How does a small helical protein grip a surface where greasy side chains lie among charged ones? This site on bacterial ribose 5-phosphate isomerase B offers phenylalanine, proline and methionine to cover, but also an arginine and several carboxylates, which give up their water reluctantly unless they find a partner. The binder is a 94-residue minibinder.

Target sequence: MQKMKTSKIAIGADHAGFEMKSLLISEIEKLGYEVTDFGTDSSDSVDYPDYVHPLARTINDGAMDFGVLICGSANGVAMTANKHKNVRAAIAWRKDVSALARQHNDANILCIPARFVNYEQAKEIITTFLSTPFEGGRHQNRVKKISAC

Starting binder sequence: GAENLLSPGQVAELVPIQREAAQETLARIKRLSRSGSDPPLTEAEARGIALAFMGQPAKKALKERGLETLELNRQMRKEARKLWEAEARAIFRQ

Predicted structure:
């Protein structure tokens, strides 16, 4: 059988998203992705930068293809991830927002606000993100300017 | 806790899997640290990356055997932390 390159997905969650993350990993793997779990692995409180920075670094350096972060409002994880020069983290609470983050913005980290979506919505947002290509074209120049600081 | 759930035979099977993963992970982290990543890899980043990658093969092995639970995954992460503290940390010279 031919070998196919499998996209490598980094996933992380705080204590609020921990259980959702555990369920989602199985679903993402069933779709044929390789998933690496950056934590947290309990419902105990955690400082989100502690798992976000390692995850974001692997995306920034090209070691992993896409990241998924699950947190209450998702704002803190998105801000933390976006400190990395080649990371483009986007918050998505609907599948159409998730598709646009890929299509127009070449987002490489998806941030899911766990307090505002249920499991079935999160699954739909993730699968849309991971399967939607960047459109390129006029968007490419705009995306390049994100890191010009 | 969960460390009492694995038989001695199961432990003996999983330890080599985790050790092989650790060797590959340490080599990758060493390359990232020395190749002049910009900015340089911090110890906190390296630790988080190492724990994530070292833990994956053991987690996969537990899943394939129908043994995966949240408690056993936590136990395997504790073992990865031990490996990091004994072997990988020297890369960053604590």
């Amino acid at each position: 059988m031919q070998k196919m390159k499998t996209s490598k997905i980094a996933i992380g969650a705080d204590h609020a998203g921990f259980e959702m993350k555990s369920l989602l990993i199985s679903e993402i793997e069933k779709l044929g992705y390789e998933v690496t779990d950056f934590g947290t692995d309990s419902s105990d409180s955690v400082d989100y930068p502690d798992y976000v920075h390692p995850l974001a670094r692997t995306i920034n350096d090209g070691a992993m293809d896409f990241g998924v972060l699950i947190c209450g409002s998702a704002n803190g994880v998105a801000m933390t991830a976006n400190k990395h020069k080649n990371v483009r983290a986007a918050i998505a609470w609907r599948k159409d927002v998730s598709a646009l983050a890929r299509q127009h913005n070449d987002a490489n980290i998806l941030c899911i606000p766990a307090r505002f979506v249920n499991y079935e919505q999160a699954k739909e947002i993730i699968t849309t993100f991971l399967s939607t290509p960047f459109e390129g074209g006029r968007h490419q120049n705009r995306v390049k300017k994100i890191s010009a600081c | 806790g969960a460390e009492n759930l694995l038989s001695p035979g199961q432990v003996a099977e999983l330890v080599p899997i985790q050790r092989e993963a650790a060797q590959e992970t340490l080599a990758r982290i060493k390359r990232l640290s020395r190749s002049g990543s910009d900015p340089p890899l911090t110890e906190a980043e390296a630790r988080g990356i190492a724990l994530a990658f070292m833990g994956q093969p053991a987690k996969k092995a537990l899943k394939e055997r129908g043994l995966e639970t949240l408690e056993l995954n936590r136990q395997m992460r504790k073992e990865a932390r031990k490996l990091w503290e004994a072997e990988a940390r020297a890369i960053f010279r604590q």

Every structure and every effect on binding described here is computed, not measured. Each mutant is made from, and compared with, the best design so far, called the parent. Mutations are always in the binder, and target residues are identified as such.

## Mutant 1

Loop residue S37 grazes target R57 and D61. In helix 2, A52 rests on target F38, while Q56 touches target T36 and hydrogen-bonds to the backbone of target V35. Is S37E/A52F/Q56W affinity-enhancing, affinity-reducing or neutral?

Prediction: Strongly affinity-reducing. No reliable binding pose emerges. Two large rings may crowd helix 2 off the target, although the three mutations cannot be separated here.

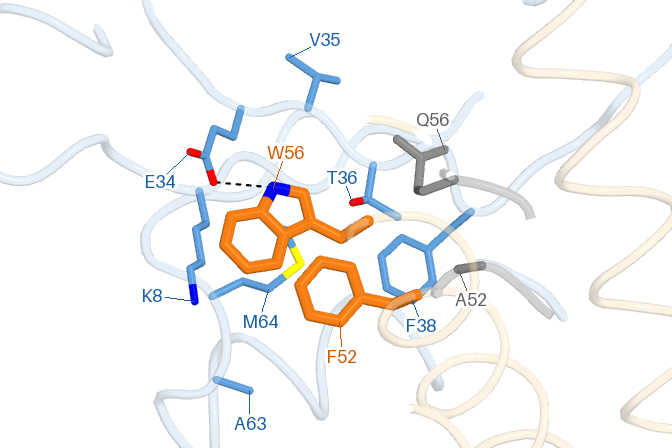
A52F and Q56W near target V35, T36 and F38, with old side chains in gray, new ones in orange and target residues in blue. Throughout, dashed lines are the polar contacts of just the one model drawn; the text counts only contacts that most of the models share.

## Mutant 2

K63, in helix 2, forms a salt bridge with target E29. True or false: K63L weakens binding?

Prediction: True, it becomes much weaker, and the binder has no well-defined placement. Leucine cannot pair with a carboxylate, which suggests that the positive charge matters here.

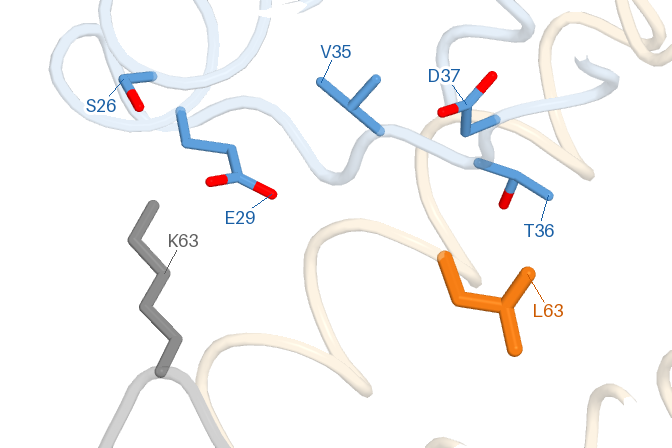
K63L, overlaid on the parent's pose, near target S26, E29 and V35.

## Mutant 3

S37 lies in a loop at the fringe of the interface, brushing target R57 and D61. If S37E were made alone, would binding suffer?

Prediction: No, it would hold about steady, and the parent stays. E37 makes no lasting target contact. This points to A52F, Q56W or both as the likely trouble in mutant 1.

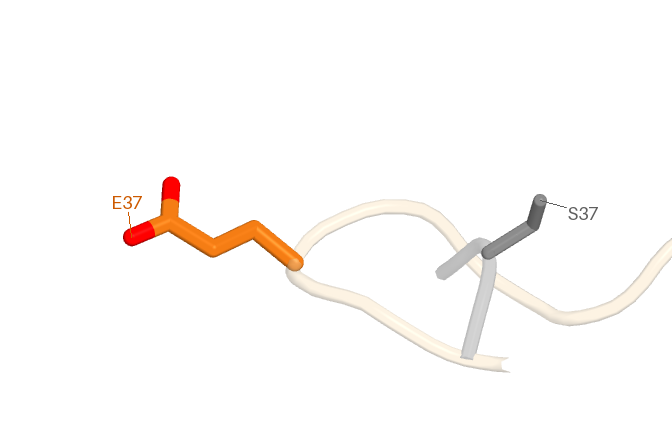
S37E, with the parent overlaid on the new pose and no target residue near enough to draw.

## Mutant 4

E45, in helix 2, lies against target H53 and R57 and forms a salt bridge with that arginine. Does E45K enhance affinity, reduce it or leave it unchanged?

Prediction: It reduces affinity sharply. No dependable complex is modelled, probably because reversing the charge turns attraction to target R57 into repulsion.

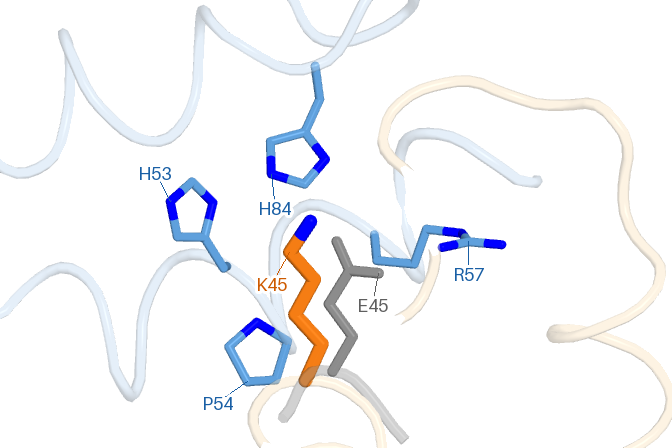
E45K beside target H53, P54, R57 and H84.

## Mutant 5

The methyl group of A52, in helix 2, meets the ring of target F38. True or false: A52S makes a weaker binder?

Prediction: True, a far weaker one, with no clear pose. Serine adds only a hydroxyl, but burying a polar group against an aromatic ring without a good hydrogen-bond partner may be costly.

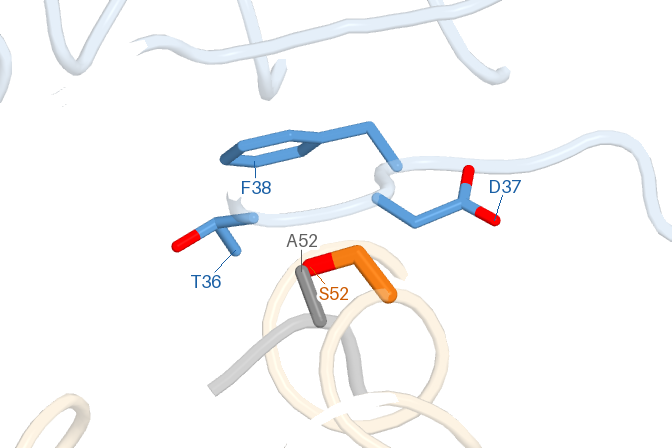
A52S, overlaid on the parent's pose, near target T36, D37 and F38.

## Mutant 6

R28, in helix 1, only just reaches target A63. Would binding suffer with R28Q?

Prediction: No, it would stay much the same, and the mutation is not kept. Q28 has no persistent contact with the target, so this peripheral charge seems dispensable.

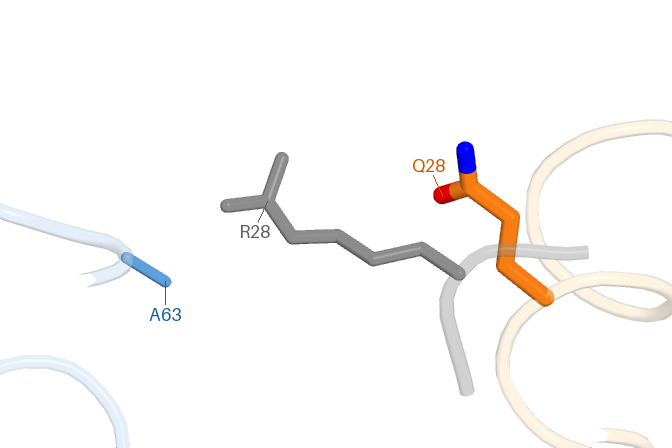
R28Q near target A63.

## Mutant 7

R74, in helix 3, has no regular partner on the target. How should R74Q be classified: affinity-enhancing, affinity-reducing or neutral?

Prediction: Affinity-reducing, by a wide margin, and the pose becomes uncertain. Direct contacts do not explain this. A lost long-range attraction to the acidic surface is one possibility.

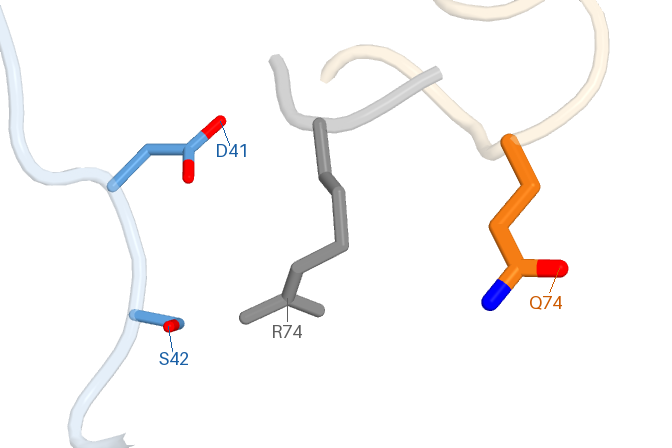
R74Q, overlaid on the parent's pose, near target D41 and S42.

## Mutant 8

A52 touches target F38. In helix 3, L70 leans on target F18 and R77 forms a salt bridge with target D37. True or false: A52L/L70Y/R77A weakens binding?

Prediction: True, and greatly. The model finds no convincing arrangement. Extra bulk at position 52 and the missing salt bridge are both plausible causes, and the tyrosine may contribute.

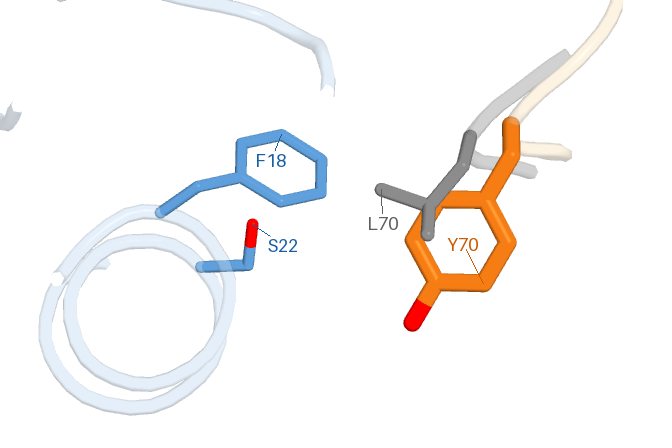
L70Y, overlaid on the parent's pose, near target F18 and S22.

## Mutant 9

In helix 2, G48 skims target F38 and P54, and F53 covers target T36 and M64. L70 contacts target F18. If G48I/F53W/L70N were made, would binding suffer?

Prediction: No, it would roughly hold, and the parent is retained. I48 rests on target P54, W53 meets target T58 and A63, and N70 has no stable contact. Elsewhere, L32 and S37 engage target D61 and I49 reaches target F38, while E45 loses its packing against target R57. Gains and losses may simply cancel.

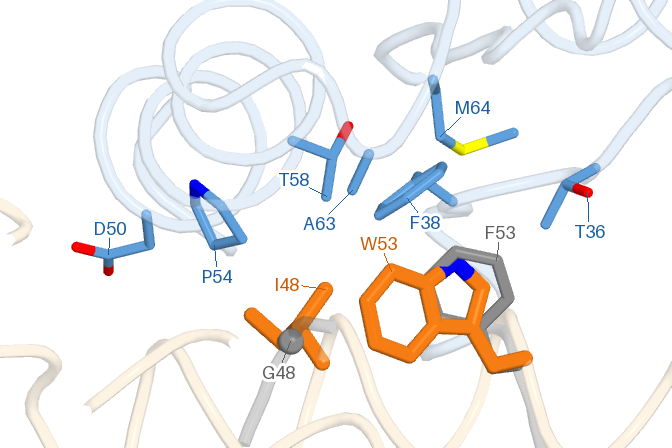
G48I and F53W among target F38, P54, T58, A63 and M64.

## Mutant 10

R74 sits in helix 3 without a lasting target contact, and lysine would preserve its charge. Is R74K affinity-enhancing, affinity-reducing or neutral?

Prediction: Strongly affinity-reducing, with no trustworthy pose. Since lysine and glutamine both fare badly, charge alone cannot be the explanation. Arginine's reach or its guanidinium group may matter, but the contacts do not show how.

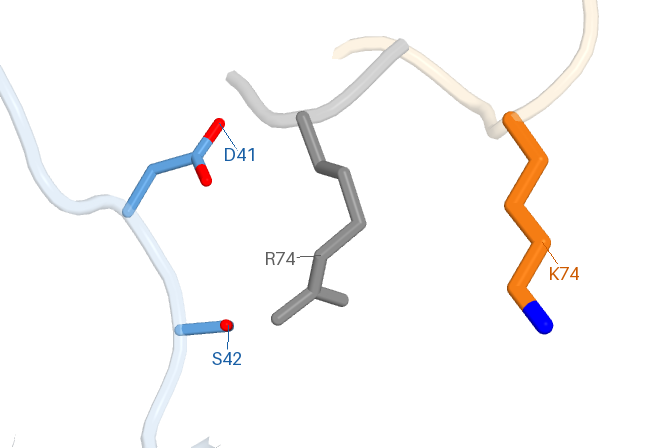
R74K, overlaid on the parent's pose, near target D41 and S42.

## Mutant 11

Target R57 is brushed by P40 and flanked by L41, both in the binder's loop. It also pairs with E45, which touches target H53. True or false: P40Y/L41A/E45Y gives a weaker binder?

Prediction: True, much weaker. No settled complex emerges. Removing both the carboxylate and the leucine probably leaves target R57 poorly held, though no single mutation can be blamed.

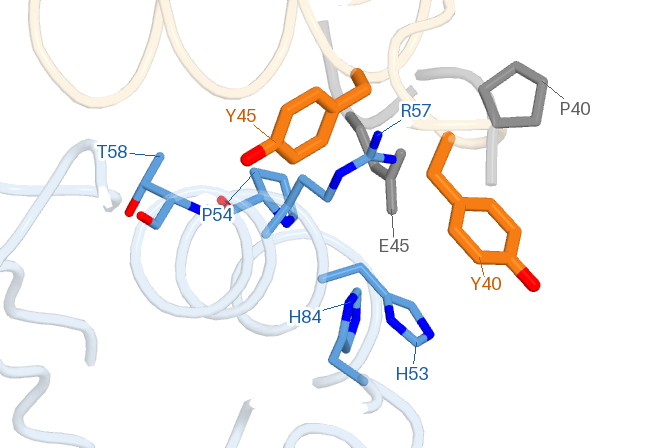
P40Y and E45Y, overlaid on the parent's pose, near target H53, P54 and R57.

## Mutant 12

E45 lies beside target H53 and offsets the charge of target R57. If E45R were made, would binding suffer?

Prediction: Yes, severely, and the binder cannot be placed with confidence. Lysine, tyrosine and arginine here all accompany large predicted losses, consistent with a need for the acidic partner of target R57.

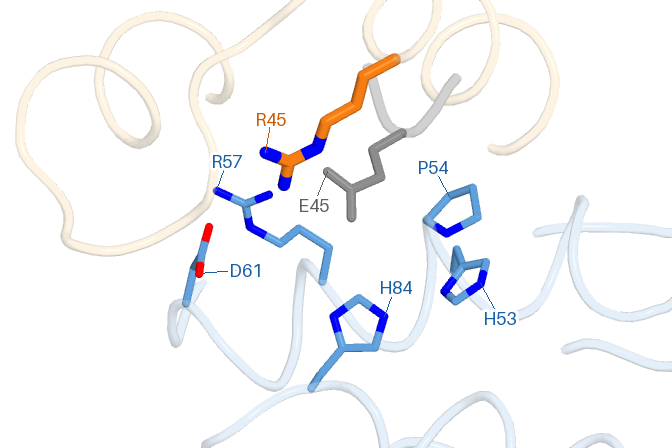
E45R, overlaid on the parent's pose, near target H53, R57 and D61.

## Mutant 13

K63 reaches from helix 2 to pair with target E29. Does K63R count as affinity-enhancing, affinity-reducing or neutral?

Prediction: Strongly affinity-enhancing, and this mutant becomes the parent. R63 keeps the salt bridge and also lies against target I25. Target D41 gains a salt bridge from K59 and a contact from N73. Leucine could offer packing without charge, whereas arginine appears to supply both, with a longer reach than lysine.

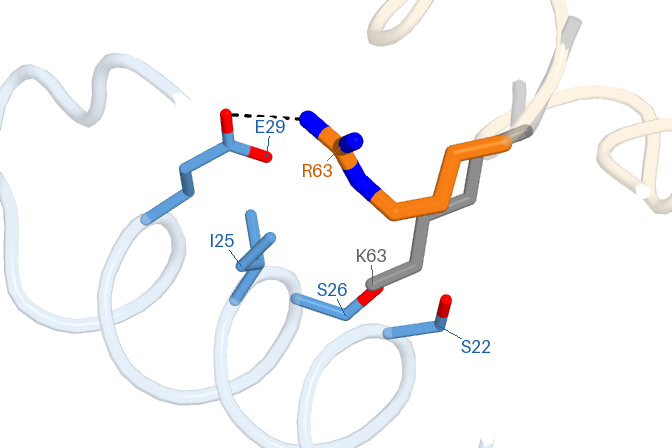
K63R near target I25 and E29, with the previous binder overlaid on the new pose.

## Mutant 14

Loop residues P40 and T69 lightly touch target R57 and F18, respectively, and A52 sits against target F38. True or false: P40D/A52H/T69W weakens binding?

Prediction: True, by a large amount, leaving no reliable pose. Histidine is larger and more polar than alanine, so position 52 is again a suspect, but the loop mutations could share the blame.

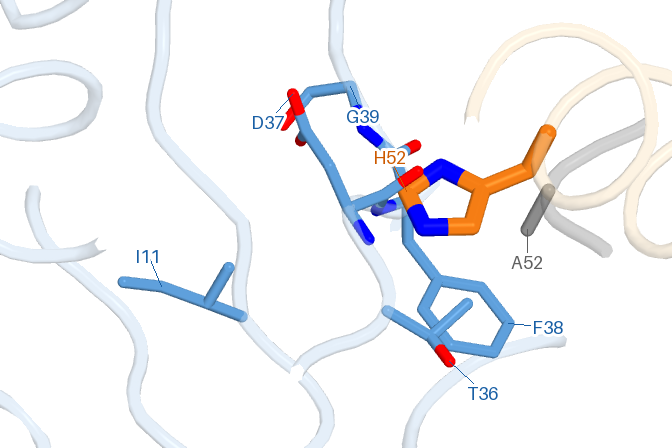
A52H, overlaid on the parent's pose, near target T36, D37, F38 and G39.

## Mutant 15

In helix 2 of the current parent, A52 contacts target F38 and K60 contacts target E29. L70 nestles against target H15, F18 and D41. Would A52Y/K60Y/L70F hurt binding?

Prediction: Yes, badly, despite many new contacts. Y52 lies along target D37, F38 and G39, Y60 hydrogen-bonds to target E34, and F70 meets target F18, K21, S22 and I25. But the binder shifts: K59 trades salt bridges with target D37 and D41 for one with target E29, R63 leaves target I25, and D38 approaches the like charge of target D61. Making room for the rings seems to displace better interactions.

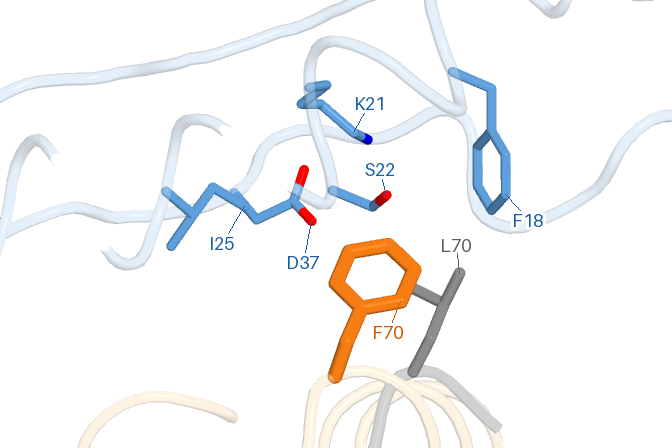
L70F near target F18, K21, S22 and I25, with the parent overlaid on the new pose.

## Mutant 16

I49, in helix 2, fits against target P54, R57 and T58. In helix 3, L70 touches target H15, F18 and D41, while L72 has no regular target contact. Is I49V/L70P/L72R affinity-enhancing, affinity-reducing or neutral?

Prediction: Affinity-reducing. V49 keeps target P54 and T58 but loses target R57, and neither P70 nor R72 engages the target. The pose moves, costing K59 its bridges to target D37 and D41 and R63 its contact with target I25. L32 reaches target D61, and D38 hydrogen-bonds to target N60 but nears the negative charge of target D61. The shorter valine may contribute, though it is not tested alone.

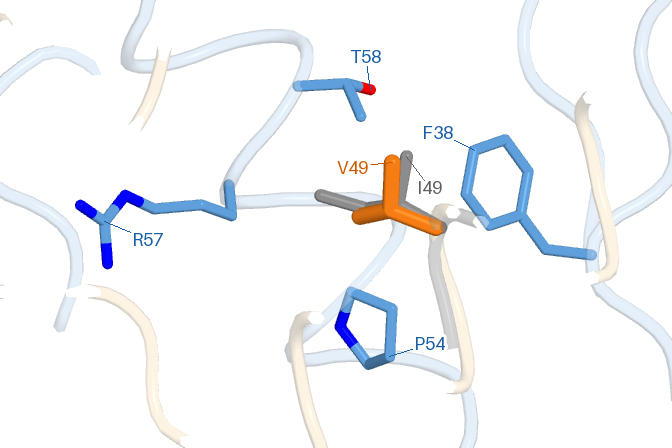
I49V among target F38, P54, R57 and T58.

## Mutant 17

Loop residue L41 leans on target R57, while K78 and A88, in helix 3, make no sustained target contact. True or false: L41Y/K78R/A88G makes a weaker binder?

Prediction: False, it becomes stronger, and all three mutations pass into the parent. Y41 still rests on target R57 and adds a hydrogen bond to target D61. R78 and G88 remain unengaged, so the tyrosine, with its ring and hydroxyl, is the likeliest contributor, although no mutant isolates it.

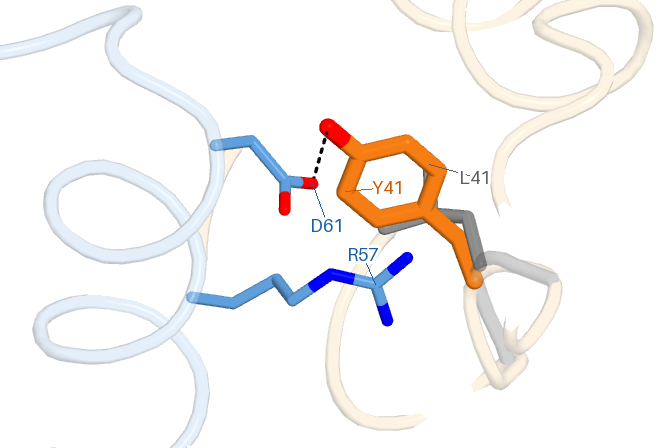
L41Y beside target R57 and D61.

## Mutant 18

P57, in helix 2, has no steady partner on the target. In helix 3, L70 now touches target F18, and N73 touches target D41. If P57A/L70P/N73L were made, would binding suffer?

Prediction: No, it would improve, and these mutations are kept. None of the new side chains holds a target contact, but L32 meets target D61, D38 hydrogen-bonds to target N60, and E45 settles against target H53. The effect may be indirect, since alanine suits the middle of a helix and proline is better tolerated near its start. L70P also appears in mutant 16, so it does not guarantee a gain.

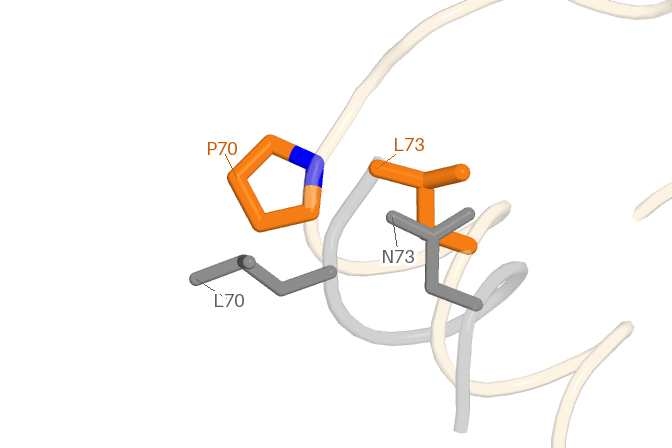
L70P and N73L, with the previous binder overlaid on the new pose and no target residue near enough to draw.

## What does this target want from a binder?

The best design is mutant 18, which carries L41Y/P57A/K63R/L70P/N73L/K78R/A88G. It is predicted to bind far better than the start, with a confidently modelled interface.

Final binder sequence: GAENLLSPGQVAELVPIQREAAQETLARIKRLSRSGSDPPYTEAEARGIALAFMGQAAKKALRERGLETPELLRQMRREARKLWEAEGRAIFRQ

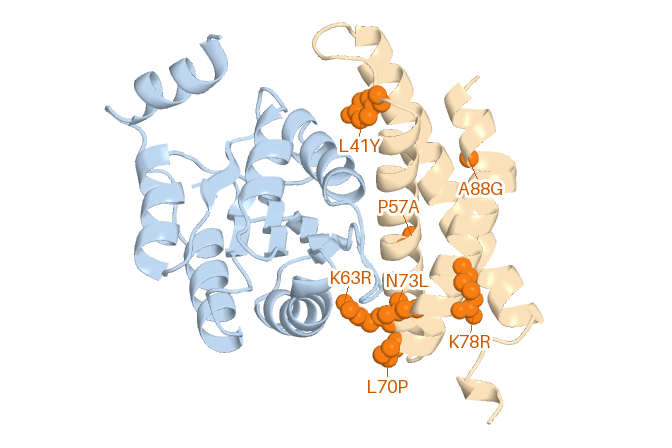
The whole final complex, with the target in pale blue, the binder in pale orange and side chains that differ from the start as orange spheres.

The predictions favor a binder that surrounds target R57 with glutamate at position 45, a backbone hydrogen bond from P39 and a sizeable side chain at 41, where tyrosine also reaches target D61. Helix 2 supplies the nonpolar center: I49 on target P54 and T58, the small A52 on target F38, and the aromatic F53 on target T36 and M64.

They also favor positive charges facing the target's acids. Arginine at 63, paired with target E29, is the clearest single gain. In the final model, K59 also pairs with target E29, K60 with target E34, and R77 and R81 with target D41. Arginine is preferred at 74 as well, for reasons the contacts leave open.

The predictions argue against reversing the charge at 45, removing it at 63, or putting anything larger or more polar than alanine at 52. Added aromatic bulk is not expected to help when it moves the binder away from its existing salt bridges.